Substitutions in a nanobody against an Azospirillaceae antitoxin protein

The target is an Antitoxin Xre/MbcA/ParS-like toxin-binding domain-containing protein from Azospirillaceae.

Target sequence: MRERRCAMRHAAPVNPGLLGPALEAVAEPGGRHLDPRRLIELTGMRVQELAALAGVDRNTIARNPHSPKVQEAVGEVVRLLESATEVAGDLDRALLWYRHQPIEAYRFRTPAELVADGHAEAVMAYLDDLRHGTYA

Starting nanobody, numbered sequentially along the chain: QVQLQESGGGLVQAGGSLRLSCAASGIDIGLASLAWYRQTPGKQRERIAIIGILGQTTYVDSVKGRFTISRDDAKNTMYLQMNSLIPEDTAVYYCNLQRHEGGDRRQFWGRGTQVTVSS

Predicted complex (target, then binder):
């Protein structure tokens, strides 16, 4: 099995001032791994949705949170939230957008619903368009 | 109970300016996408400006460059600054709030405020 590691798996143990706010909220103490439970608490994502995103069984989230697949999925959502935070100016506003903003082009689904449906790349593209002034 | 209350409408001469406000109660606008609509008699209501939760805006061509939508989430209020008004801007203006939560999509409307632009 050949899986690329999420870049965040290689994050150094860190001073909080060196991390983006979403990464800081989700990283374990010591900074070697991301905590899927912190991501779930932060985003309101269900365990089964995160498991589906990672391509693993629900029980794997709790029993093997440091597995490469789980770490990659958590990292993908954290990277998306970091991008949204750059647009929003702060993490709290990015999280409100993530959970509540209907996106007309995608049948008024929220970013959270699109990610849960396996469309994180569409949300990233939408954020790129916002940076260039294309969509509201 | 969610309520939206528009204010700031009235009579203004062409070339003039008005600022509309939409004060919300019973809901935190920070959870919502916001819009202004307008309607002239006998025509369908037209969405003219949108402001998302991230503060990004979109306008229809007929108002672009003249109108500015904004939000002040701390005051739970949305605004429409209308500059360079023309008689064709005469309409009832409505604020609109869209809240999406857990698969539920809800809309709320204000009662409207009349804007009349005289030549």
């Amino acid at each position: 099995m050949r899986e690329r590691r999420c870049a965040m798996r290689h994050a150094a143990p860190v001073n909080p001032g060196l991390l983006g706010p979403a990464l800081e909220a989700v990283a374990e103490p010591g900074g070697r791994h991301l905590d899927p439970r912190r991501l779930i608490e932060l985003t309101g994502m269900r365990v089964q949705e995160l498991a589906a995103l990672a391509g693993v069984d629900r029980n794997t989230i709790a029993r093997n949170p440091h597995s490469p697949k789980v770490q990659e999925a958590v990292g993908e959502v954290v990277r998306l939230l970091e991008s949204a935070t750059e647009v929003a100016g702060d993490l709290d506003r990015a999280l409100l957008w993530y959970r509540h903003q209907p996106i007309e082009a995608y049948r008024f689904r929220t970013p959270a619903e699109l990610v849960a449906d396996g469309h994180a790349e569409a949300v990233m593209a939408y954020l790129d368009d916002l940076r260039h002034g294309t969509y509201a | 109970q969610v309520q939206l209350q528009e204010s700031g409408g009235g009579l203004v001469q062409a070339g003039g300016s008005l600022r509309l406000s939409c004060a919300a109660s019973g809901i935190d606008i920070g959870l919502a996408s916001l819009a202004w609509y307008r309607q002239t008699p006998g025509k369908q209501r037209e969405r003219i400006a949108i402001i998302g939760i991230l503060g990004q805006t979109t306008y229809v061509d007929s108002v672009k460059g003249r109108f500015t939508i904004s939000r002040d989430d701390a005051k739970n209020t949305m605004y429409l600054q209308m500059n360079s008004l023309i008689p064709e801007d005469t309409a009832v203006y409505y604020c609109n709030l869209q809240r999406h939560e857990g698969g539920d999509r809800r809309q709320f409307w204000g009662r409207g405020t009349q804007v009349t632009v005289s030549s």

All structures and binding effects here are model predictions, and experiments might show something different.

1. What does T58N do in the binder's CDR2? It is predicted to be tolerated. Thr58 hydrogen-bonds to the backbone of target Ala136, whereas Asn makes no lasting contact, so that bond seems dispensable. The starting design remains the incumbent.

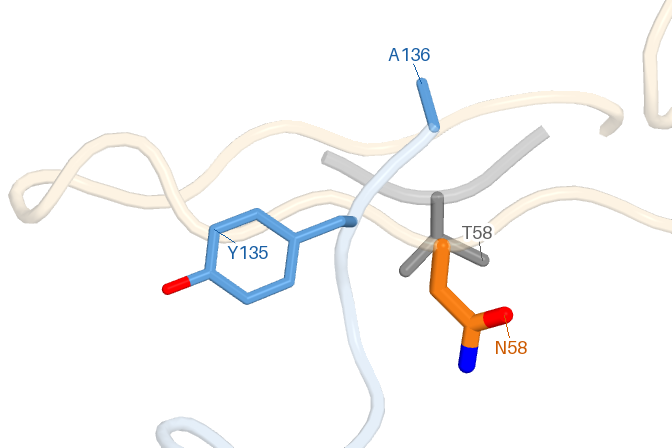
T58N near target Tyr135 and Ala136, with the old side chain gray, the new one orange and target residues blue. Dashes in these pictures mark polar contacts in a single prediction; a bond that most other predictions lack is treated as absent in the text.

2. How does E101L in CDR3 fare? The calculation disfavors it, and it is dropped. Binder Glu101 rests against target His100, but Leu loses that contact, suggesting that a hydrophobic side chain finds no partner here.

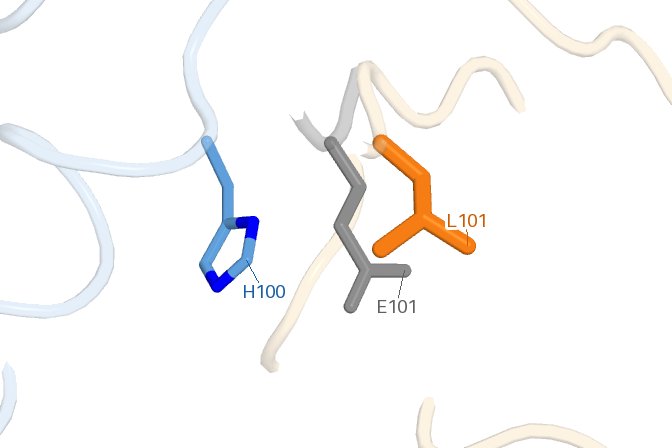
E101L beside target His100.

3. What about E101D? This design is expected to be a stronger binder and becomes the incumbent. Asp keeps the contact with target His100 and adds a salt bridge to target Arg99, probably because the shorter side chain positions its carboxylate better.

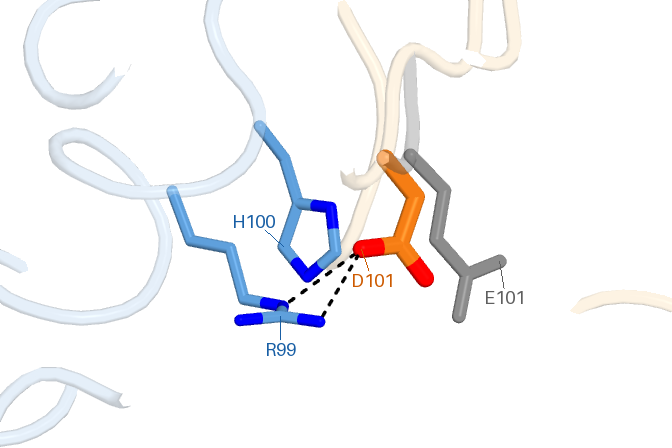
E101D with target Arg99 and His100.

4. What follows from I53T in CDR2? It is predicted to be severely damaging and is discarded. Binder Ile53 lies against target Leu96, Trp97, His100 and Gln101, while its backbone hydrogen-bonds to Arg93 and Gln101. With Thr, no reliable binding arrangement emerges. The smaller, more polar residue presumably cannot fill this partly hydrophobic site.

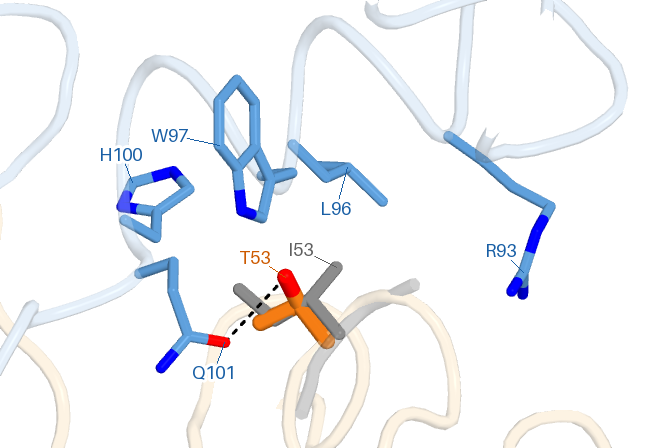
I53T among target Arg93, Leu96, Trp97, His100 and Gln101.

5. How do Q56E in CDR2 and R105Y in CDR3 perform together? The pair is predicted to be advantageous and joins the incumbent. Glu56, like Gln, touches target Leu130. Arg105 contacts target Phe108 and forms a salt bridge with Glu113, whereas Tyr105 lies against Pro102 and Phe108, plausible partners for an aromatic ring. The Asp101 salt bridge disappears, as does the backbone hydrogen bond from binder Gly103 to target Glu113. Neither substitution can be credited alone.

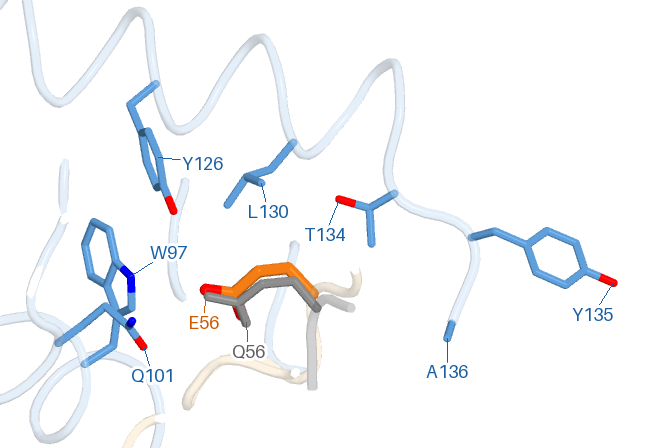
Q56E with nearby target residues, including Trp97, Tyr126 and Leu130.

6. What does T58N do in this new background? It is again predicted to be harmless, and the incumbent stands. Neither Thr nor Asn now holds a steady contact with the target.

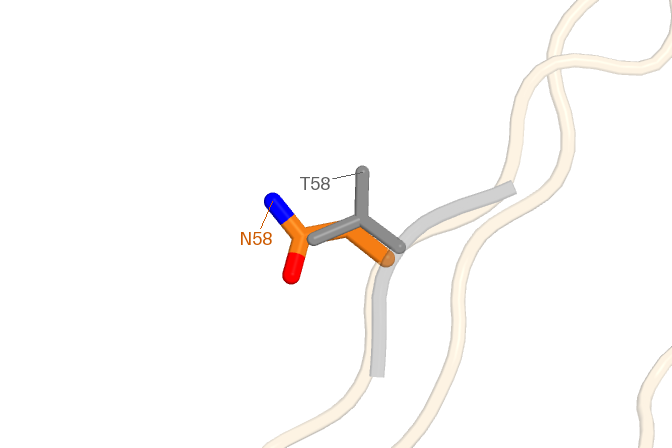
T58N, with no target residue close enough to draw.

7. What is the effect of H100N in the binder's CDR3? The calculation favors it, and it is carried forward. Asn keeps the hydrogen bonds to target His100, Glu113 and the Phe108 backbone, along with the Thr110 contact, but no longer packs against target His100 or Pro102. A compact amide may fit this polar site more easily, although the contacts alone do not explain the gain.

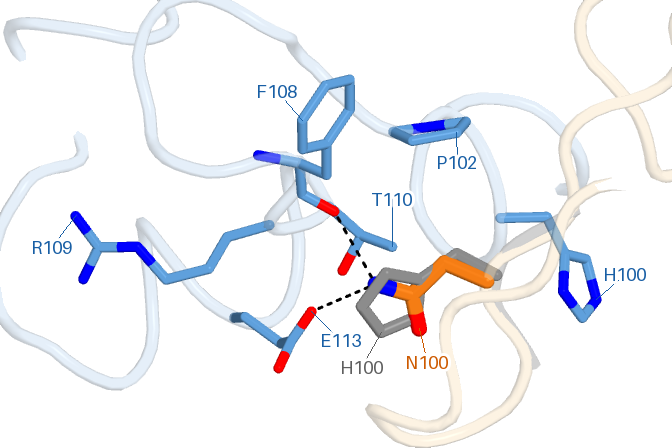
H100N among target His100, Pro102, Phe108, Thr110 and Glu113.

8. And N100E at the same position? A much weaker binder is expected, so Asn stays. Glu loses the hydrogen bonds to the target's Phe108 backbone and Glu113, and brings its negative charge close to Glu113. Repulsion is the likely cause, and the restored bond from binder Gly103 to Glu113 does not make up for it.

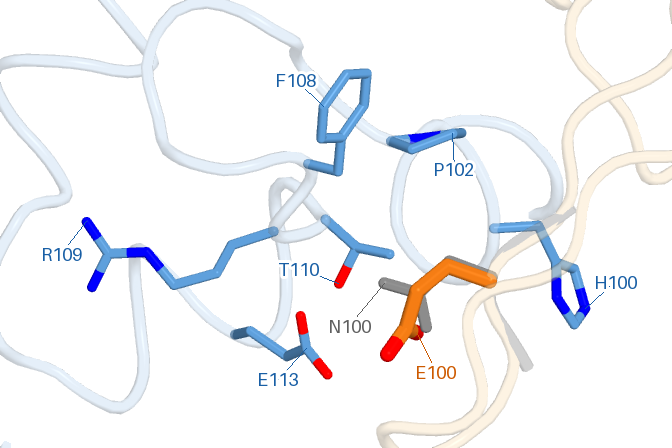
N100E near target Phe108, Thr110 and Glu113.

9. What happens when T57F in CDR2 accompanies N100G? The pair is predicted to be tolerated but is not adopted. Thr57 only grazes target Tyr135, and Phe finds no steady partner. Gly100 gives up Asn's contacts with Phe108, Thr110 and Glu113 but adds a backbone bond to target His100. Binder Asp101 and Gly103 regain contacts, while Ser33 loses target Pro102. These shifts may offset one another, and they suggest that Glu100 suffers from more than lost bonds.

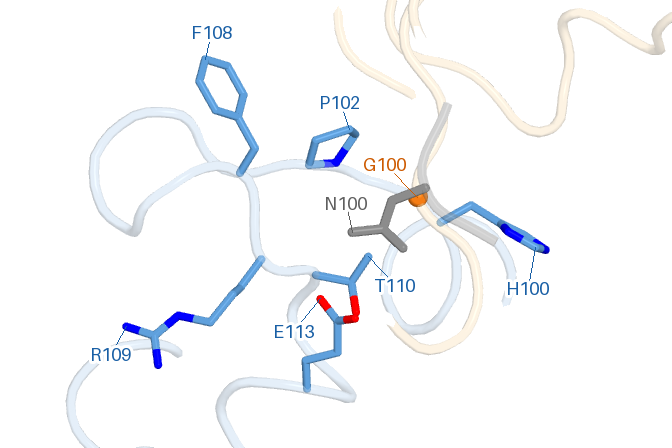
N100G with target His100, Phe108, Thr110 and Glu113.

10. How does T57D fare? The calculation is indifferent to it, so Thr stays. Asp loses the faint contact with target Tyr135 and gains nothing lasting, which suggests that this position contributes little.

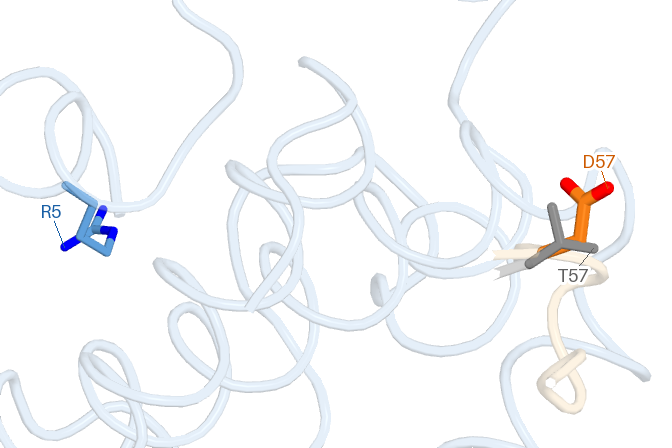
T57D near target Arg5.

11. What do L31Y in CDR1 and Y105L do together? They are predicted to be harmless, leaving the incumbent in place. Tyr31 covers target Leu96 and His100 as Leu does, and Leu105 takes over Tyr's contacts with Pro102 and Phe108. Binder Asn100 and Asp101 gain hydrogen bonds to target His100. Both sites appear to accept aliphatic or aromatic bulk, at least in this combination.

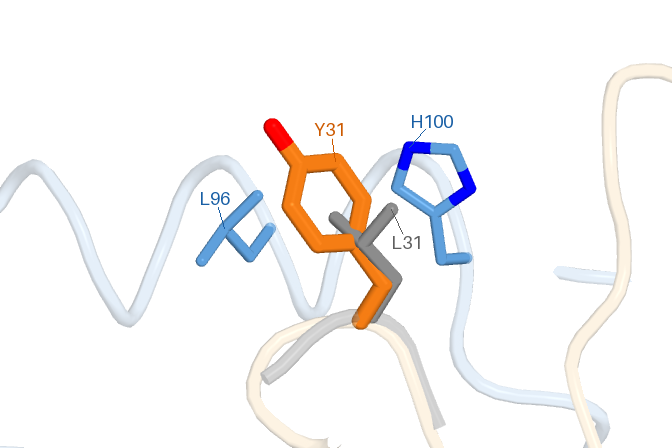
L31Y against target Leu96 and His100.

12. What comes of G55L in CDR2? It is predicted to be tolerated and is not retained. Gly55 hardly reaches target Arg93, whereas Leu rests against it, and binder Asp73 gains a salt bridge to that arginine. Why these additions bring no benefit is unclear.

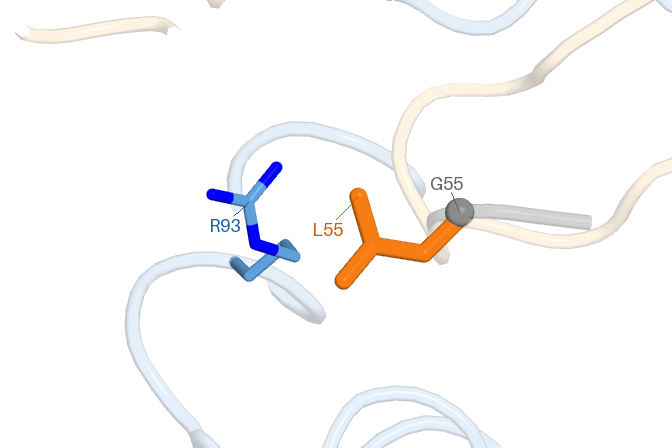
G55L beside target Arg93.

13. Does T58D change anything? Binding is expected to stay about the same, and Thr is kept. Thr58 skims target Tyr135, and Asp skims both Tyr135 and Ala136. Binder Arg71 no longer sits near the like-charged target Arg93, without evident benefit. Position 58 seems peripheral.

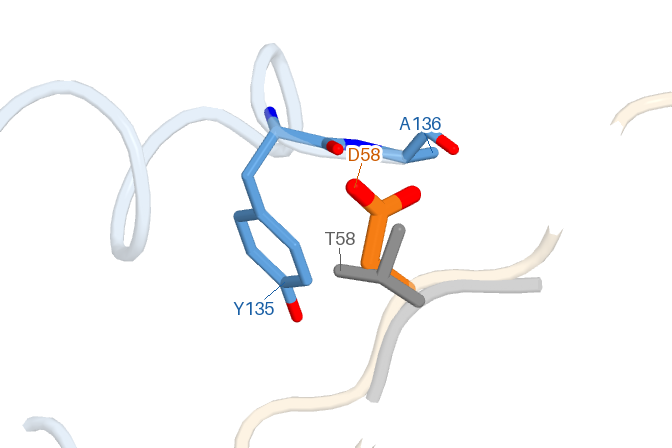
T58D near target Tyr135 and Ala136.

14. What does G52K do in CDR2? It is predicted to be harmful and is rejected. Gly52 only brushes target Gln101, while Lys presses against it and hydrogen-bonds to Tyr126. Binder Leu54 picks up target Arg93, but binder Ser33, Ile53 and Leu54 lose target Pro102, Leu96 and Val87, respectively. The long side chain probably displaces its neighbors from their hydrophobic partners.

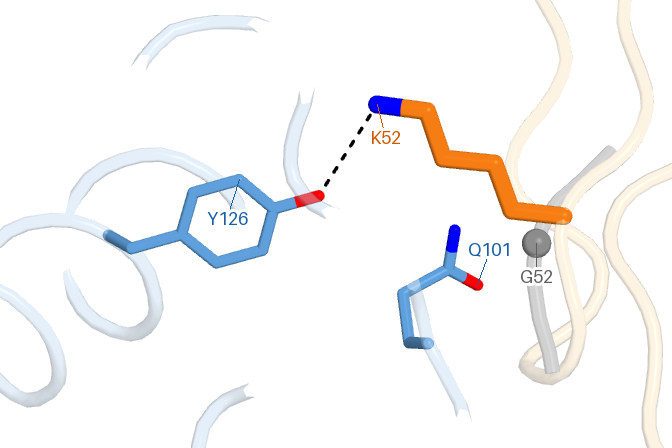
G52K with target Gln101 and Tyr126.

15. How does L54W in CDR2 perform? The calculation strongly disfavors it, so Leu remains. Leu54 nestles against the target's helical Val87, Ala88 and Trp97. Trp additionally reaches Ala84, Arg93, Ala94, Leu127 and Leu130 and hydrogen-bonds to Arg93, but binder Ile53 loses its backbone bond to that residue. The wider contact may reflect crowding, with the large ring forcing the loop out of place.

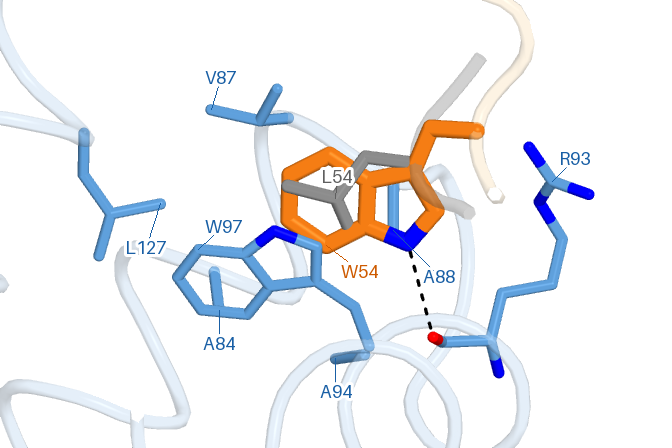
L54W among target Ala84, Val87, Ala88, Arg93, Ala94, Trp97 and Leu127.

16. What about S33Q in CDR1 with R99Y in CDR3? Together they are predicted to be harmless, and neither is kept. Gln33 preserves Ser's hydrogen bond to target Gln101 and its Pro102 contact, and also packs against Gln101. Binder Arg99 has no steady partner, whereas Tyr99 meets target His100, as Asp101 now does too. The added contacts yield no evident gain.

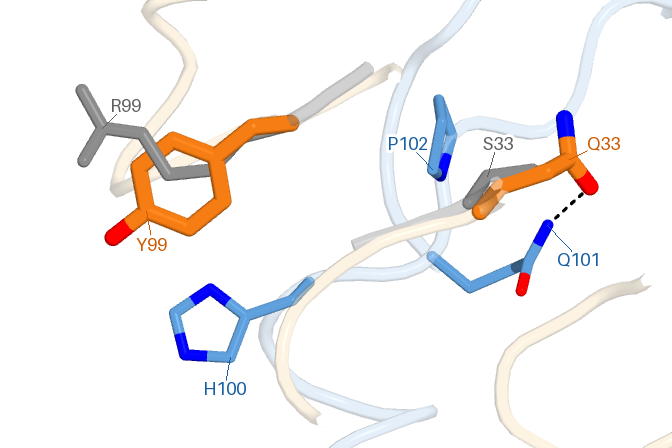
S33Q and R99Y with target His100, Gln101 and Pro102.

17. What is the effect of E56I? It is predicted to be tolerated, and the incumbent stands. Ile keeps Glu's contact with target Leu130 and adds Val87. Binder Asp73 gains a salt bridge to target Arg93 and Asn100 another backbone bond to target His100, while Ser33 loses Pro102. A negative charge at position 56 therefore seems unnecessary.

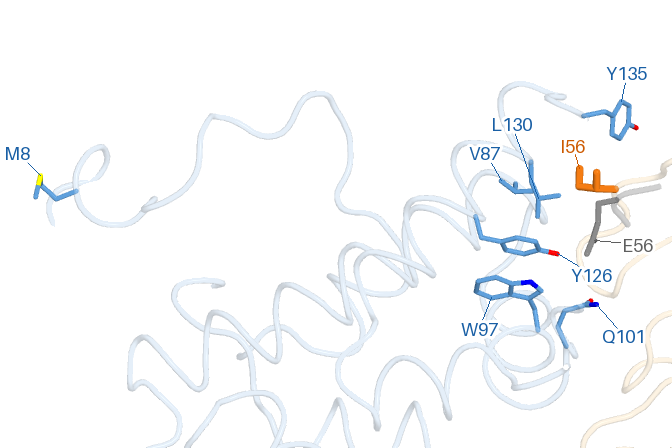
E56I with nearby target residues, including Val87, Trp97 and Leu130.

The best design is the incumbent from trial 7, carrying Q56E, H100N, E101D and R105Y. It is expected to be a much stronger binder than the starting nanobody, and its interface is predicted with confidence.

Final sequence: QVQLQESGGGLVQAGGSLRLSCAASGIDIGLASLAWYRQTPGKQRERIAIIGILGETTYVDSVKGRFTISRDDAKNTMYLQMNSLIPEDTAVYYCNLQRNDGGDYRQFWGRGTQVTVSS

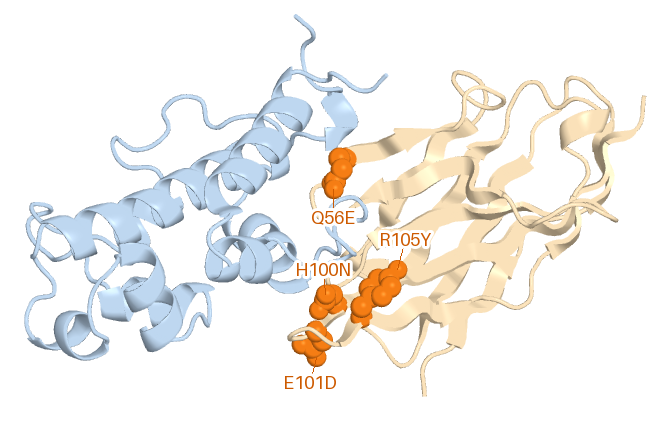
The final complex, with the target pale blue, the binder pale orange and side chains that differ from the start as orange spheres.

What does this target want from a binder? The predictions favor medium-sized hydrophobic side chains in CDR2: Ile53 against target Leu96 and Trp97, and Leu54 against Val87, Ala88 and Trp97, with a small Gly52 beside them. In CDR3, they favor a compact, neutral Asn100 bonding to target Glu113 and the Phe108 backbone. Asp is preferred at binder position 101, although its salt bridge does not persist in the final design.

Binder positions 31 and 105 accept Leu or Tyr over target Leu96 and His100, and over Pro102 and Phe108, respectively. A polar residue at 33 bonds to target Gln101, and framework Arg47 pairs with target Glu104, a salt bridge that no trial tests. Positions 55 to 58 appear permissive.

The calculations argue against Lys at binder position 52, Thr at 53, Trp at 54, Leu at 101, and a negative charge at 100, next to target Glu113. They give little reward for extra contacts, especially those that disturb the fit of Ile53 and Leu54.